Shaping a nanobody against the putative ribosomal protein YlxQ

The site on bacterial YlxQ, a putative ribosomal protein, poses a mixed chemical problem. Its strands carry hydrophobic side chains, while the neighboring helices carry lysines and aspartates, so a binder must cover oily surface while accommodating charges of both signs.

Target sequence: MGQSKALSLIGLATKAGKTASGEFCTEKEVKSGKASLVIIADDASDNTKKKFKNMCDFYHVPICFYRDKDTLGHAMGKQFRASLAILDQGFAKGIKESMDAEDNTVA

Starting nanobody: EVQLVESGGGLVQPGGSLRLSCAASRFIFRRYNMYWVRQAPGKGLEWVSEISNIDDETKYPDSVKGRFTISRDNAKNTLYLQMNSLRPEDTAVYYCAANRFWVSTPSILEAIRYRGQGTLVTVSS

Structure prediction before any mutation:
């Protein structure tokens, strides 16, 4: 009840071996061309947000800011995660659609 | 639901200037990347500019670079486009657009989820 489809898909992608998380691993996957979507916690530092926004722009990877470090970590079965990459286009598409729907249902 | 309302269009001579505004409501404006796109008569949508929701970083295609300036005011939920040195080929309906995700600018036209009704800019003698 009230559970986010986007968070559930992040969890499923993690179980399928299709995510990377943490600053170093996320950066590696962006630069290698394997990242289909980067997700940064809203409460990540401004330096982290700017770093990944600029990196993803250069490498043409979609990026968004979503929820917080605790929520993202929990969805992946981990502790705090400021950054993560989705490594599969199918999961990335579903996650993007679910996130967009969340911000539009404030009725 | 998301609401974007453009204004400021009109008729202007070549070399002239216009400032477009876009009033945004019913979504969390500061969380969205904002864009201007345009559609010339009988043509498809063309990306015109974008501005990041983090640091106000801006990008422009070569066709408008140096002439157009995008800006935003998060306190007023308003997006702006300053257009200088206008040319007849800038004639188009200009749309304000929003996307939750920062993407490569050429692909944004396929991913735009929200846009306003547009405001007509006509550049003619």
């Amino acid at each position: 009840m009230g559970q986010s489809k986007a968070l559930s898909l992040i969890g499923l992608a993690t179980k399928a071996g299709k995510t990377a998380s943490g600053e170093f691993c996320t950066e590696k996957e962006v630069k290698s061309g394997k990242a289909s979507l980067v997700i940064i916690a809203d409460d990540a530092s401004d330096n982290t947000k700017k770093k990944f926004k600029n990196m993803c722009d250069f490498y043409h990877v979609p990026i968004c800011f979503y929820r917080d470090k605790d929520t993202l970590g929990h969805a992946m079965g981990k502790q705090f995660r400021a950054s993560l990459a989705i490594l599969d286009q199918g999961f990335a598409k579903g996650i993007k659609e679910s996130m967009d729907a969340e911000d539009n249902t404030v009725a | 639901e998301v609401q974007l309302v453009e204004s400021g269009g009109g008729l202007v001579q070549p070399g002239g200037s216009l400032r477009l505004s876009c009033a945004a409501s019913r979504f969390i404006f500061r969380r969205y990347n904002m864009y201007w796109v345009r559609q010339a008569p009988g043509k498809g949508l063309e990306w015109v500019s974008e501005i990041s929701n983090i640091d106000d970083e801006t990008k422009y295609p070569d066709s408008v670079k140096g002439r157009f300036t995008i800006s935003r005011d998060n306190a007023k939920n308003t997006l702006y486009l300053q257009m200088n040195s206008l040319r007849p080929e800038d004639t188009a309906v200009y749309y304000c657009a929003a996307n939750r995700f920062w993407v490569s600018t050429p692909s944004i036209l396929e991913a735009i989820r929200y846009r306003g009704q547009g405001t007509l800019v006509t550049v003619s003698s």

All structures here are modeled, and every verdict on binding is a prediction computed from them, not a measurement. Numbering runs sequentially along each chain, and residues belong to the binder unless marked as the target's. The starting nanobody is the first running best.

Q: Tyr114 in CDR3 touches and hydrogen-bonds to target Asp100 and Asn104. Does asparagine in its place strengthen, weaken or preserve binding?

A: Preserves it, by this estimate, and the running best stands. Asn114 makes no lasting contact, so the tyrosine's bonds seem dispensable, perhaps offset by new packing from Arg100 and Phe101.

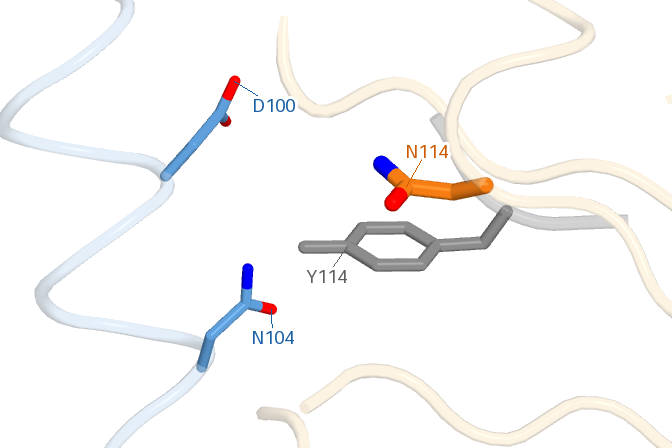
Asparagine (orange) in place of Tyr114 (gray), with target Asp100 and Asn104 (blue). Dashes in these pictures mark polar contacts in a single prediction; the text goes by what most predictions agree on, which may be fewer bonds.

Q: Tyr32 in CDR1 rests on target Asp103, while Arg100 in CDR3 pairs with that aspartate and hydrogen-bonds to the backbone of target Phe65. Do lysine in place of Tyr32 and asparagine in place of Arg100 damage binding?

A: They do; predicted binding suffers. The candidate cannot be placed reliably on the target. Losing arginine's charge and reach may matter, but the swaps are not separated.

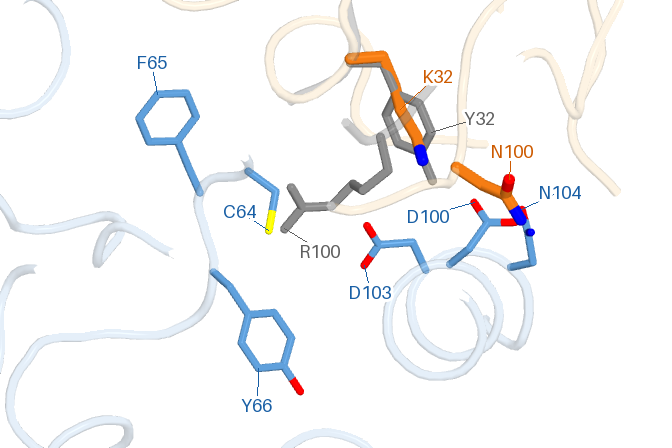
Lys32 and Asn100 overlaid on the earlier pose, with target Phe65 and Asp103.

Q: Ile54 in CDR2 lies against target Lys49, Lys53 and Phe65, and Phe101 in CDR3 against target Cys64, Lys96 and Met99. With threonine in place of Ile54 and arginine in place of Phe101, does the candidate bind more tightly than the running best?

A: No; modeled binding is weaker. Its position is uncertain, though making two hydrophobic contacts polar is a plausible cause.

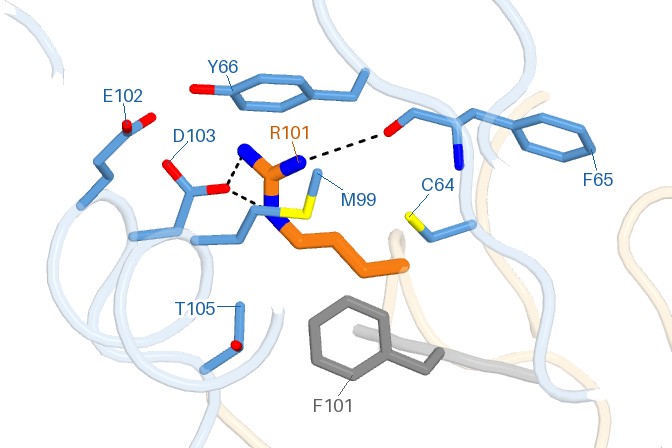
Arginine in place of Phe101, with target Cys64, Phe65 and Met99.

Q: Phe101 covers that same patch, and Ser104 in CDR3 hydrogen-bonds to target His60. Which way does affinity shift with tyrosine in place of Phe101 and histidine in place of Ser104?

A: Neither way; predicted affinity holds, and neither swap is kept. Tyr101 retains target Cys64 and Lys96 but loses the methionine, while His104 only grazes target Asp57. A similar ring appears tolerable at 101.

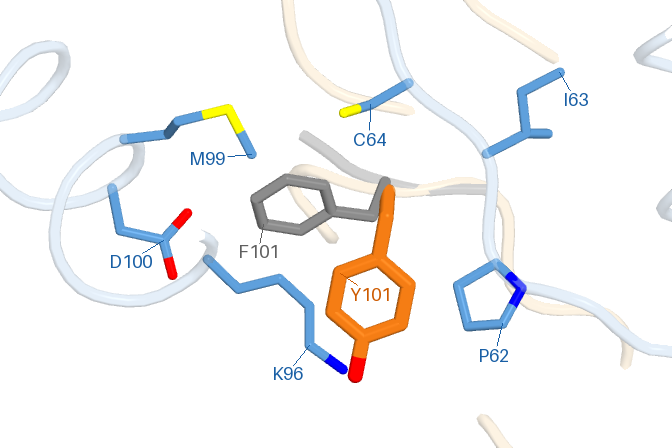
Tyrosine in place of Phe101, with target Cys64, Lys96 and Met99.

Q: Arg100 bonds to target Phe65 and Asp103, beside Phe101 on its hydrophobic patch. Do phenylalanine in place of Arg100 and asparagine in place of Phe101 strengthen, weaken or preserve binding?

A: They weaken it, by this estimate. No dependable arrangement emerges. A ring one position earlier presumably cannot make up for the two original side chains.

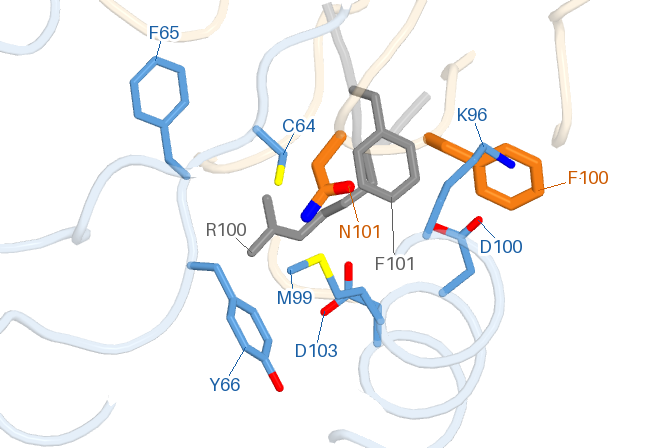
Phe100 and Asn101, with target Cys64, Phe65, Met99 and Asp103.

Q: Ser104 hydrogen-bonds to target His60, and Arg113 in CDR3 forms a salt bridge with target Asp100. Do alanine in place of Ser104 and lysine in place of Arg113 damage binding?

A: They don't; predicted binding improves, and both join the running best. Ala104 packs against the histidine, and Lys113 keeps the bridge. Elsewhere, Phe27 meets target Asn104, Ile28 forms a backbone hydrogen bond with target Asp103, and Asp55 pairs with target Lys50. The gain may come from this wider settling of the loops.

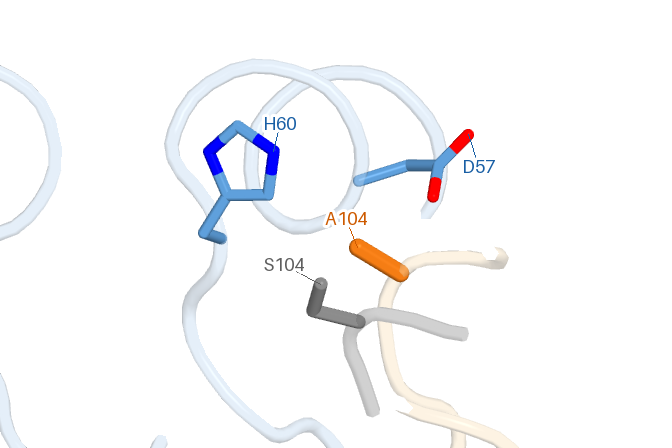
Alanine in place of Ser104, with target Asp57 and His60.

Q: Asn53 in CDR2 just brushes target Phe65. Trp102 in CDR3 lies against target Lys53 and Ile63, bonding backbone to backbone with the latter. With tyrosine in place of Asn53 and phenylalanine in place of Trp102, is binding tighter?

A: Yes, it is predicted to be much tighter, and both swaps carry forward. Both new rings contact target Phe65, Tyr53 hydrogen-bonds to its backbone, and Phe102 keeps the tryptophan's contacts. This aromatic cluster probably outweighs losses elsewhere, including the Asp55 salt bridge.

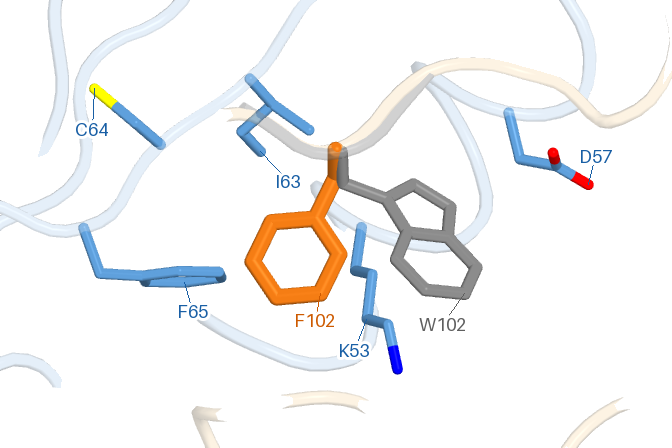
Phenylalanine in place of Trp102, with target Lys53, Ile63 and Phe65.

Q: Ile54 now touches only target Phe65, and Ser107 in CDR3 has no regular partner. Which way do leucine in place of Ile54 and glutamine in place of Ser107 move affinity?

A: Upward; affinity is expected to rise, and this becomes the running best. Leu54 reaches target Lys49, Lys53 and Phe65. Pro106 settles against target His60, which Gln107 only skims. Leucine's more distant branch point may suit the lysines' hydrocarbon stems, though either swap could contribute.

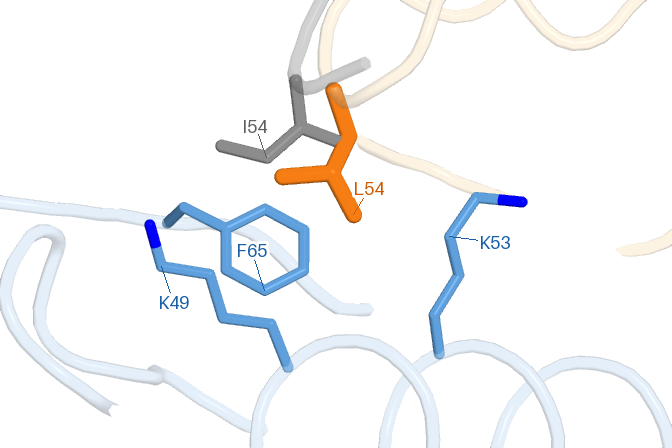
Leucine in place of Ile54, with target Lys49, Lys53 and Phe65.

Q: Ser52 in CDR2 scarcely reaches target Lys53. Does tryptophan in its place strengthen, weaken or preserve binding?

A: Weakens it greatly, by this estimate. Trp52 presses against the lysine and Asp55 gains a salt bridge to it, so the contacts alone don't explain the drop. Crowding is one possibility.

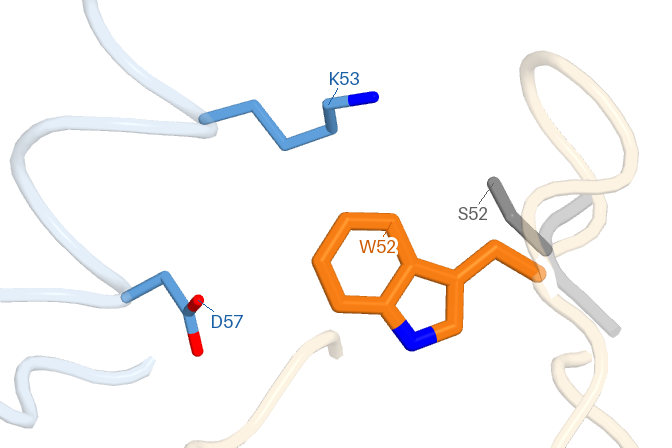
Tryptophan in place of Ser52, with target Lys53 and Asp57.

Q: Phe101 sits against target Cys64, Lys96 and Met99. Does tryptophan in its place damage binding?

A: It does; computed binding suffers. Of those partners, Trp101 keeps only the lysine, suggesting that the double ring fits the patch less well.

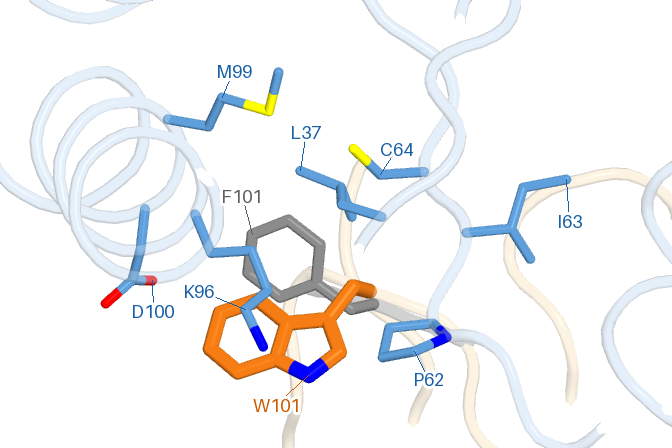
Tryptophan in place of Phe101, with target Cys64, Lys96 and Met99.

Q: Ile28 in CDR1 touches target Asp103 and Val106, with a backbone bond to the former, and Phe101 occupies its usual patch. Do leucine in place of Ile28 and arginine in place of Phe101 tighten binding?

A: No; predicted binding is far weaker. The modeled placement is too uncertain to read contacts from. Charge on a hydrophobic patch is the likelier culprit, although arginine is not tested alone.

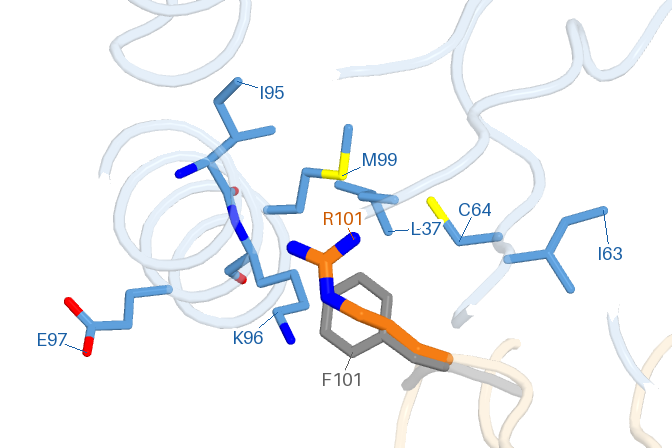
Arginine in place of Phe101, overlaid on the earlier pose, with target Cys64, Lys96 and Met99.

Q: Phe102 nestles among target Lys53, Ile63 and Phe65. Which way does affinity shift with tryptophan back in its place?

A: Downward; predicted affinity drops sharply. Trp102 keeps the backbone bond and adds a hydrogen bond to target Asp57, but loses target Phe65, while Leu54 and Pro106 also lose packing. This lone reversal shows that the model prefers phenylalanine here, probably for its fit in the aromatic cluster.

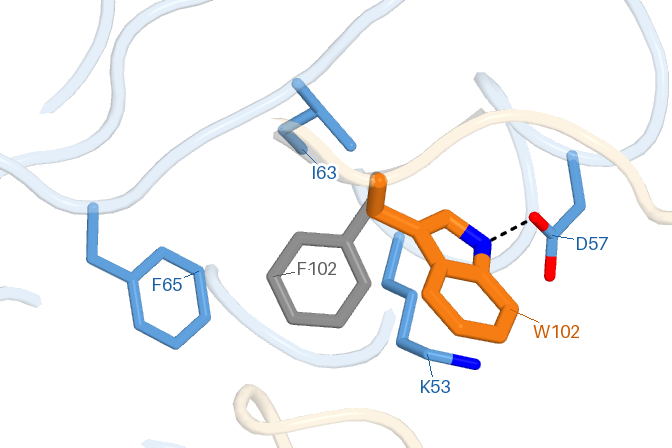
Tryptophan in place of Phe102, with target Lys53, Asp57, Ile63 and Phe65.

Q: Ser52 still makes only glancing contact with target Lys53. Does aspartate in its place strengthen, weaken or preserve binding?

A: Strengthens it, by this estimate, and the swap enters the running best. Asp52 forms a salt bridge with the lysine, which Leu54 stops touching. A short acid apparently supplies the complementary charge without much bulk.

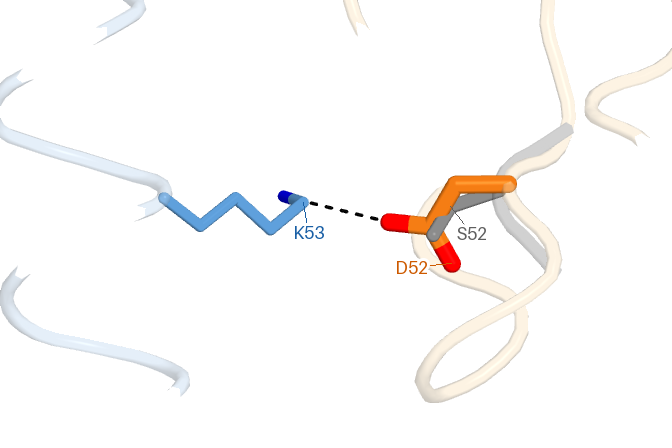
Aspartate in place of Ser52, with target Lys53.

Q: Tyr53 and Phe102 both lean on target Phe65, and Tyr53 bonds to its backbone. Do leucine in place of Tyr53 and tyrosine in place of Phe102 harm binding?

A: They do; modeled binding suffers. Leu53 keeps the packing but lacks a hydroxyl for the bond. Tyr102, like tryptophan, trades target Phe65 for a hydrogen bond to target Asp57, and CDR1 contacts rearrange. A disturbed aromatic cluster is a likely cause, with neither swap singled out.

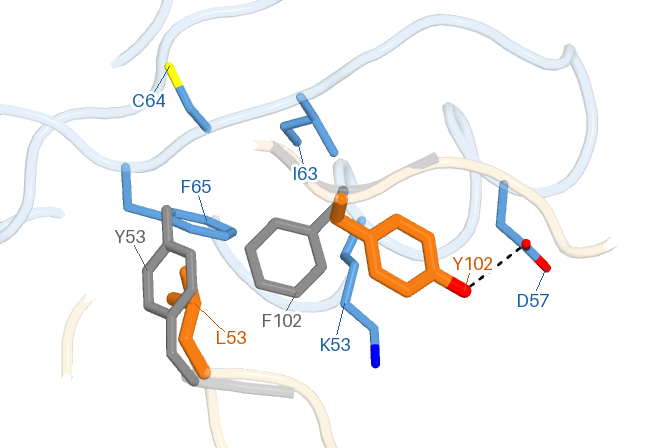
Leu53 and Tyr102, with target Lys53, Asp57, Ile63 and Phe65.

Q: Ile28 touches target Asp103 and bonds to it through the backbone. With lysine in place of Ile28, does the candidate bind more tightly?

A: No, predicted binding is essentially unchanged, and isoleucine stays. Lys28 keeps both contacts and adds a salt bridge to the aspartate, which may only repay the cost of drawing the charges out of water.

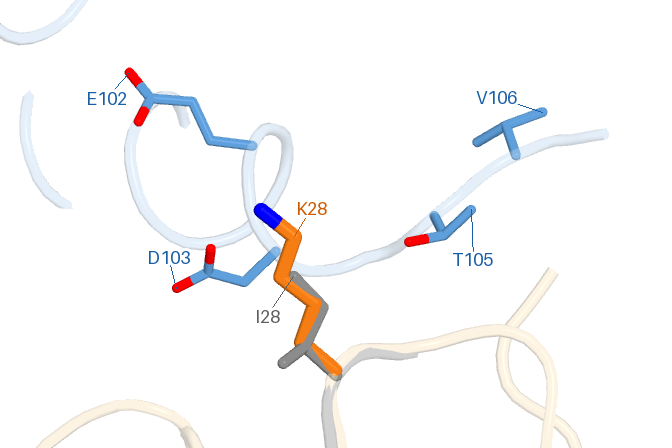
Lysine in place of Ile28, with target Asp103 and Val106.

Q: Arg31 in CDR1 pairs with target Asp42, bonds to the backbone of target Phe65 and touches target Asp103. Phe101 covers target Cys64, Lys96 and Met99. Where do asparagine in place of Arg31 and aspartate in place of Phe101 send affinity?

A: Downward; a large drop is predicted. Asn31 engages only target Asp103, and Asp101 only target Lys96. The lost salt bridge and lost hydrophobic cover may both count.

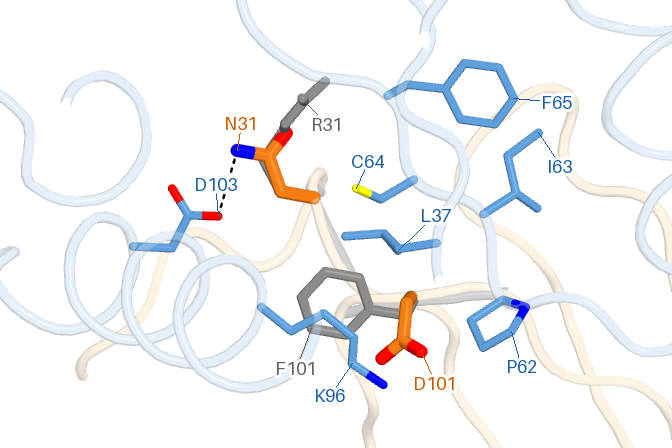
Asn31 and Asp101, with target Cys64, Phe65, Lys96 and Asp103.

Q: Ile28 holds target Asp103 by packing and a backbone bond. Does threonine in its place strengthen, weaken or preserve binding?

A: Preserves it, by this estimate, so the running best stands. Thr28 keeps those contacts and adds a hydrogen bond to the aspartate's backbone. This position seems to work mainly through its main chain.

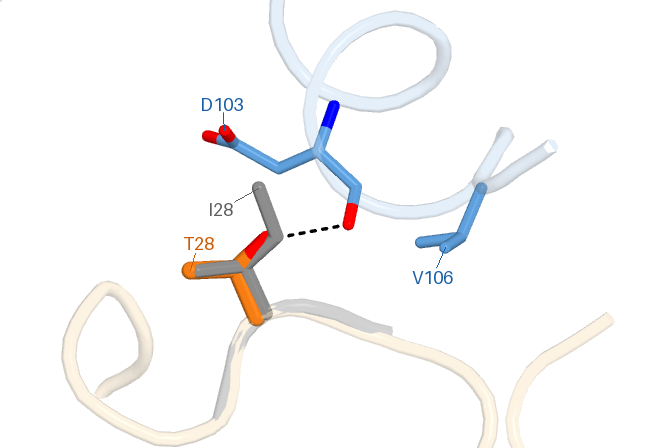
Threonine in place of Ile28, with target Asp103 and Val106.

Q: Phe27 in CDR1 rests against target Asn104, and Phe101 against target Cys64, Lys96 and Met99. Do tyrosine in place of Phe27 and aspartate in place of Phe101 damage binding?

A: They do; predicted binding suffers badly, and the model offers no trustworthy arrangement. Both candidates carrying Asp101 fall steeply, which casts suspicion on the acid without isolating it.

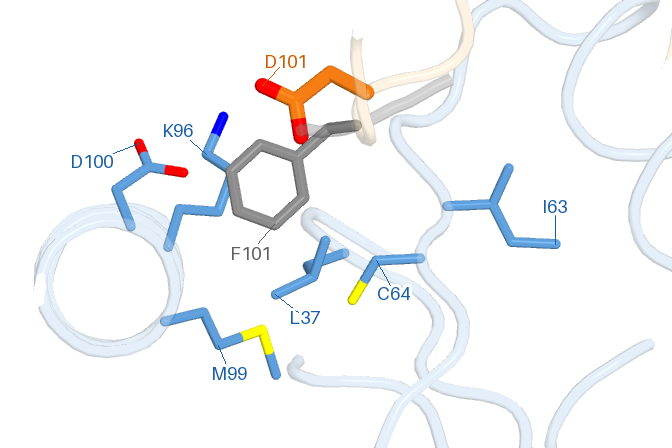
Aspartate in place of Phe101, with target Cys64, Lys96 and Met99.

Q: Asp52 pairs with target Lys53. Does methionine in its place give tighter binding?

A: No; computed binding is far weaker. Met52 finds no stable partner, Tyr53 lets go of target Phe65, and Leu54 leaves target Lys49. Beyond removing the charge, the longer side chain seems to unsettle CDR2.

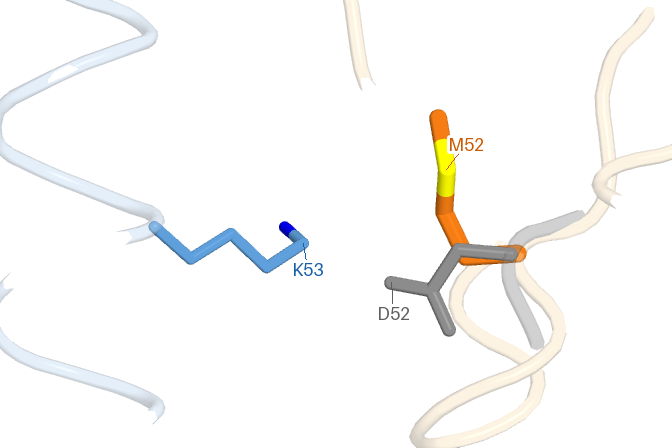
Methionine in place of Asp52, with target Lys53.

The best design overall carries Asp52, Tyr53, Leu54, Phe102, Ala104, Gln107 and Lys113. It is predicted to bind far better than the start, with a confidently modeled interface.

Final sequence: EVQLVESGGGLVQPGGSLRLSCAASRFIFRRYNMYWVRQAPGKGLEWVSEIDYLDDETKYPDSVKGRFTISRDNAKNTLYLQMNSLRPEDTAVYYCAANRFFVATPQILEAIKYRGQGTLVTVSS

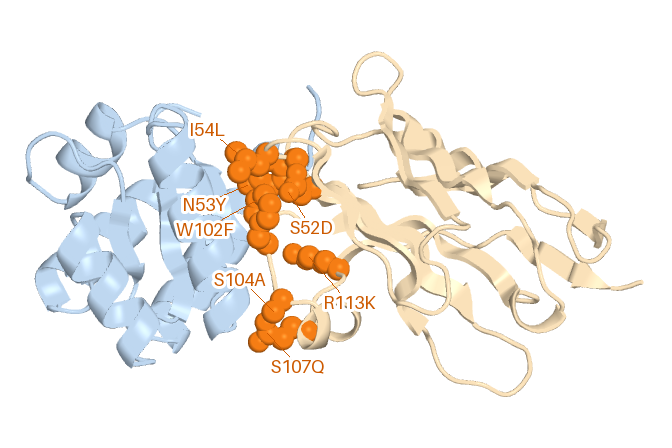
The final complex, with the target pale blue, the binder pale orange and the changed side chains as orange spheres.

Against this target, the predictions favor an aromatic center on the strands: phenylalanine at 101 over target Cys64 and neighboring Met99, phenylalanine at 102 against target Ile63 and Phe65, and tyrosine at 53 bonding to the strand's backbone. Leucine at 54 and alanine at 104 accompany gains, though only in paired swaps.

Around that center they favor matched charges, most clearly a short acid at 52 facing target Lys53. Arg31, Arg100 and Lys113 meet the target's aspartates in the best model. Positions 28 and 114 tolerate the swaps tried, and extra polar bonds at 28 bring no predicted gain.

The predictions argue against bulky side chains at 52, tryptophan at 101 or 102, and giving up ring packing for a hydrogen bond to target Asp57. Charged or small polar residues at 101 are also disfavored in every pairing tried.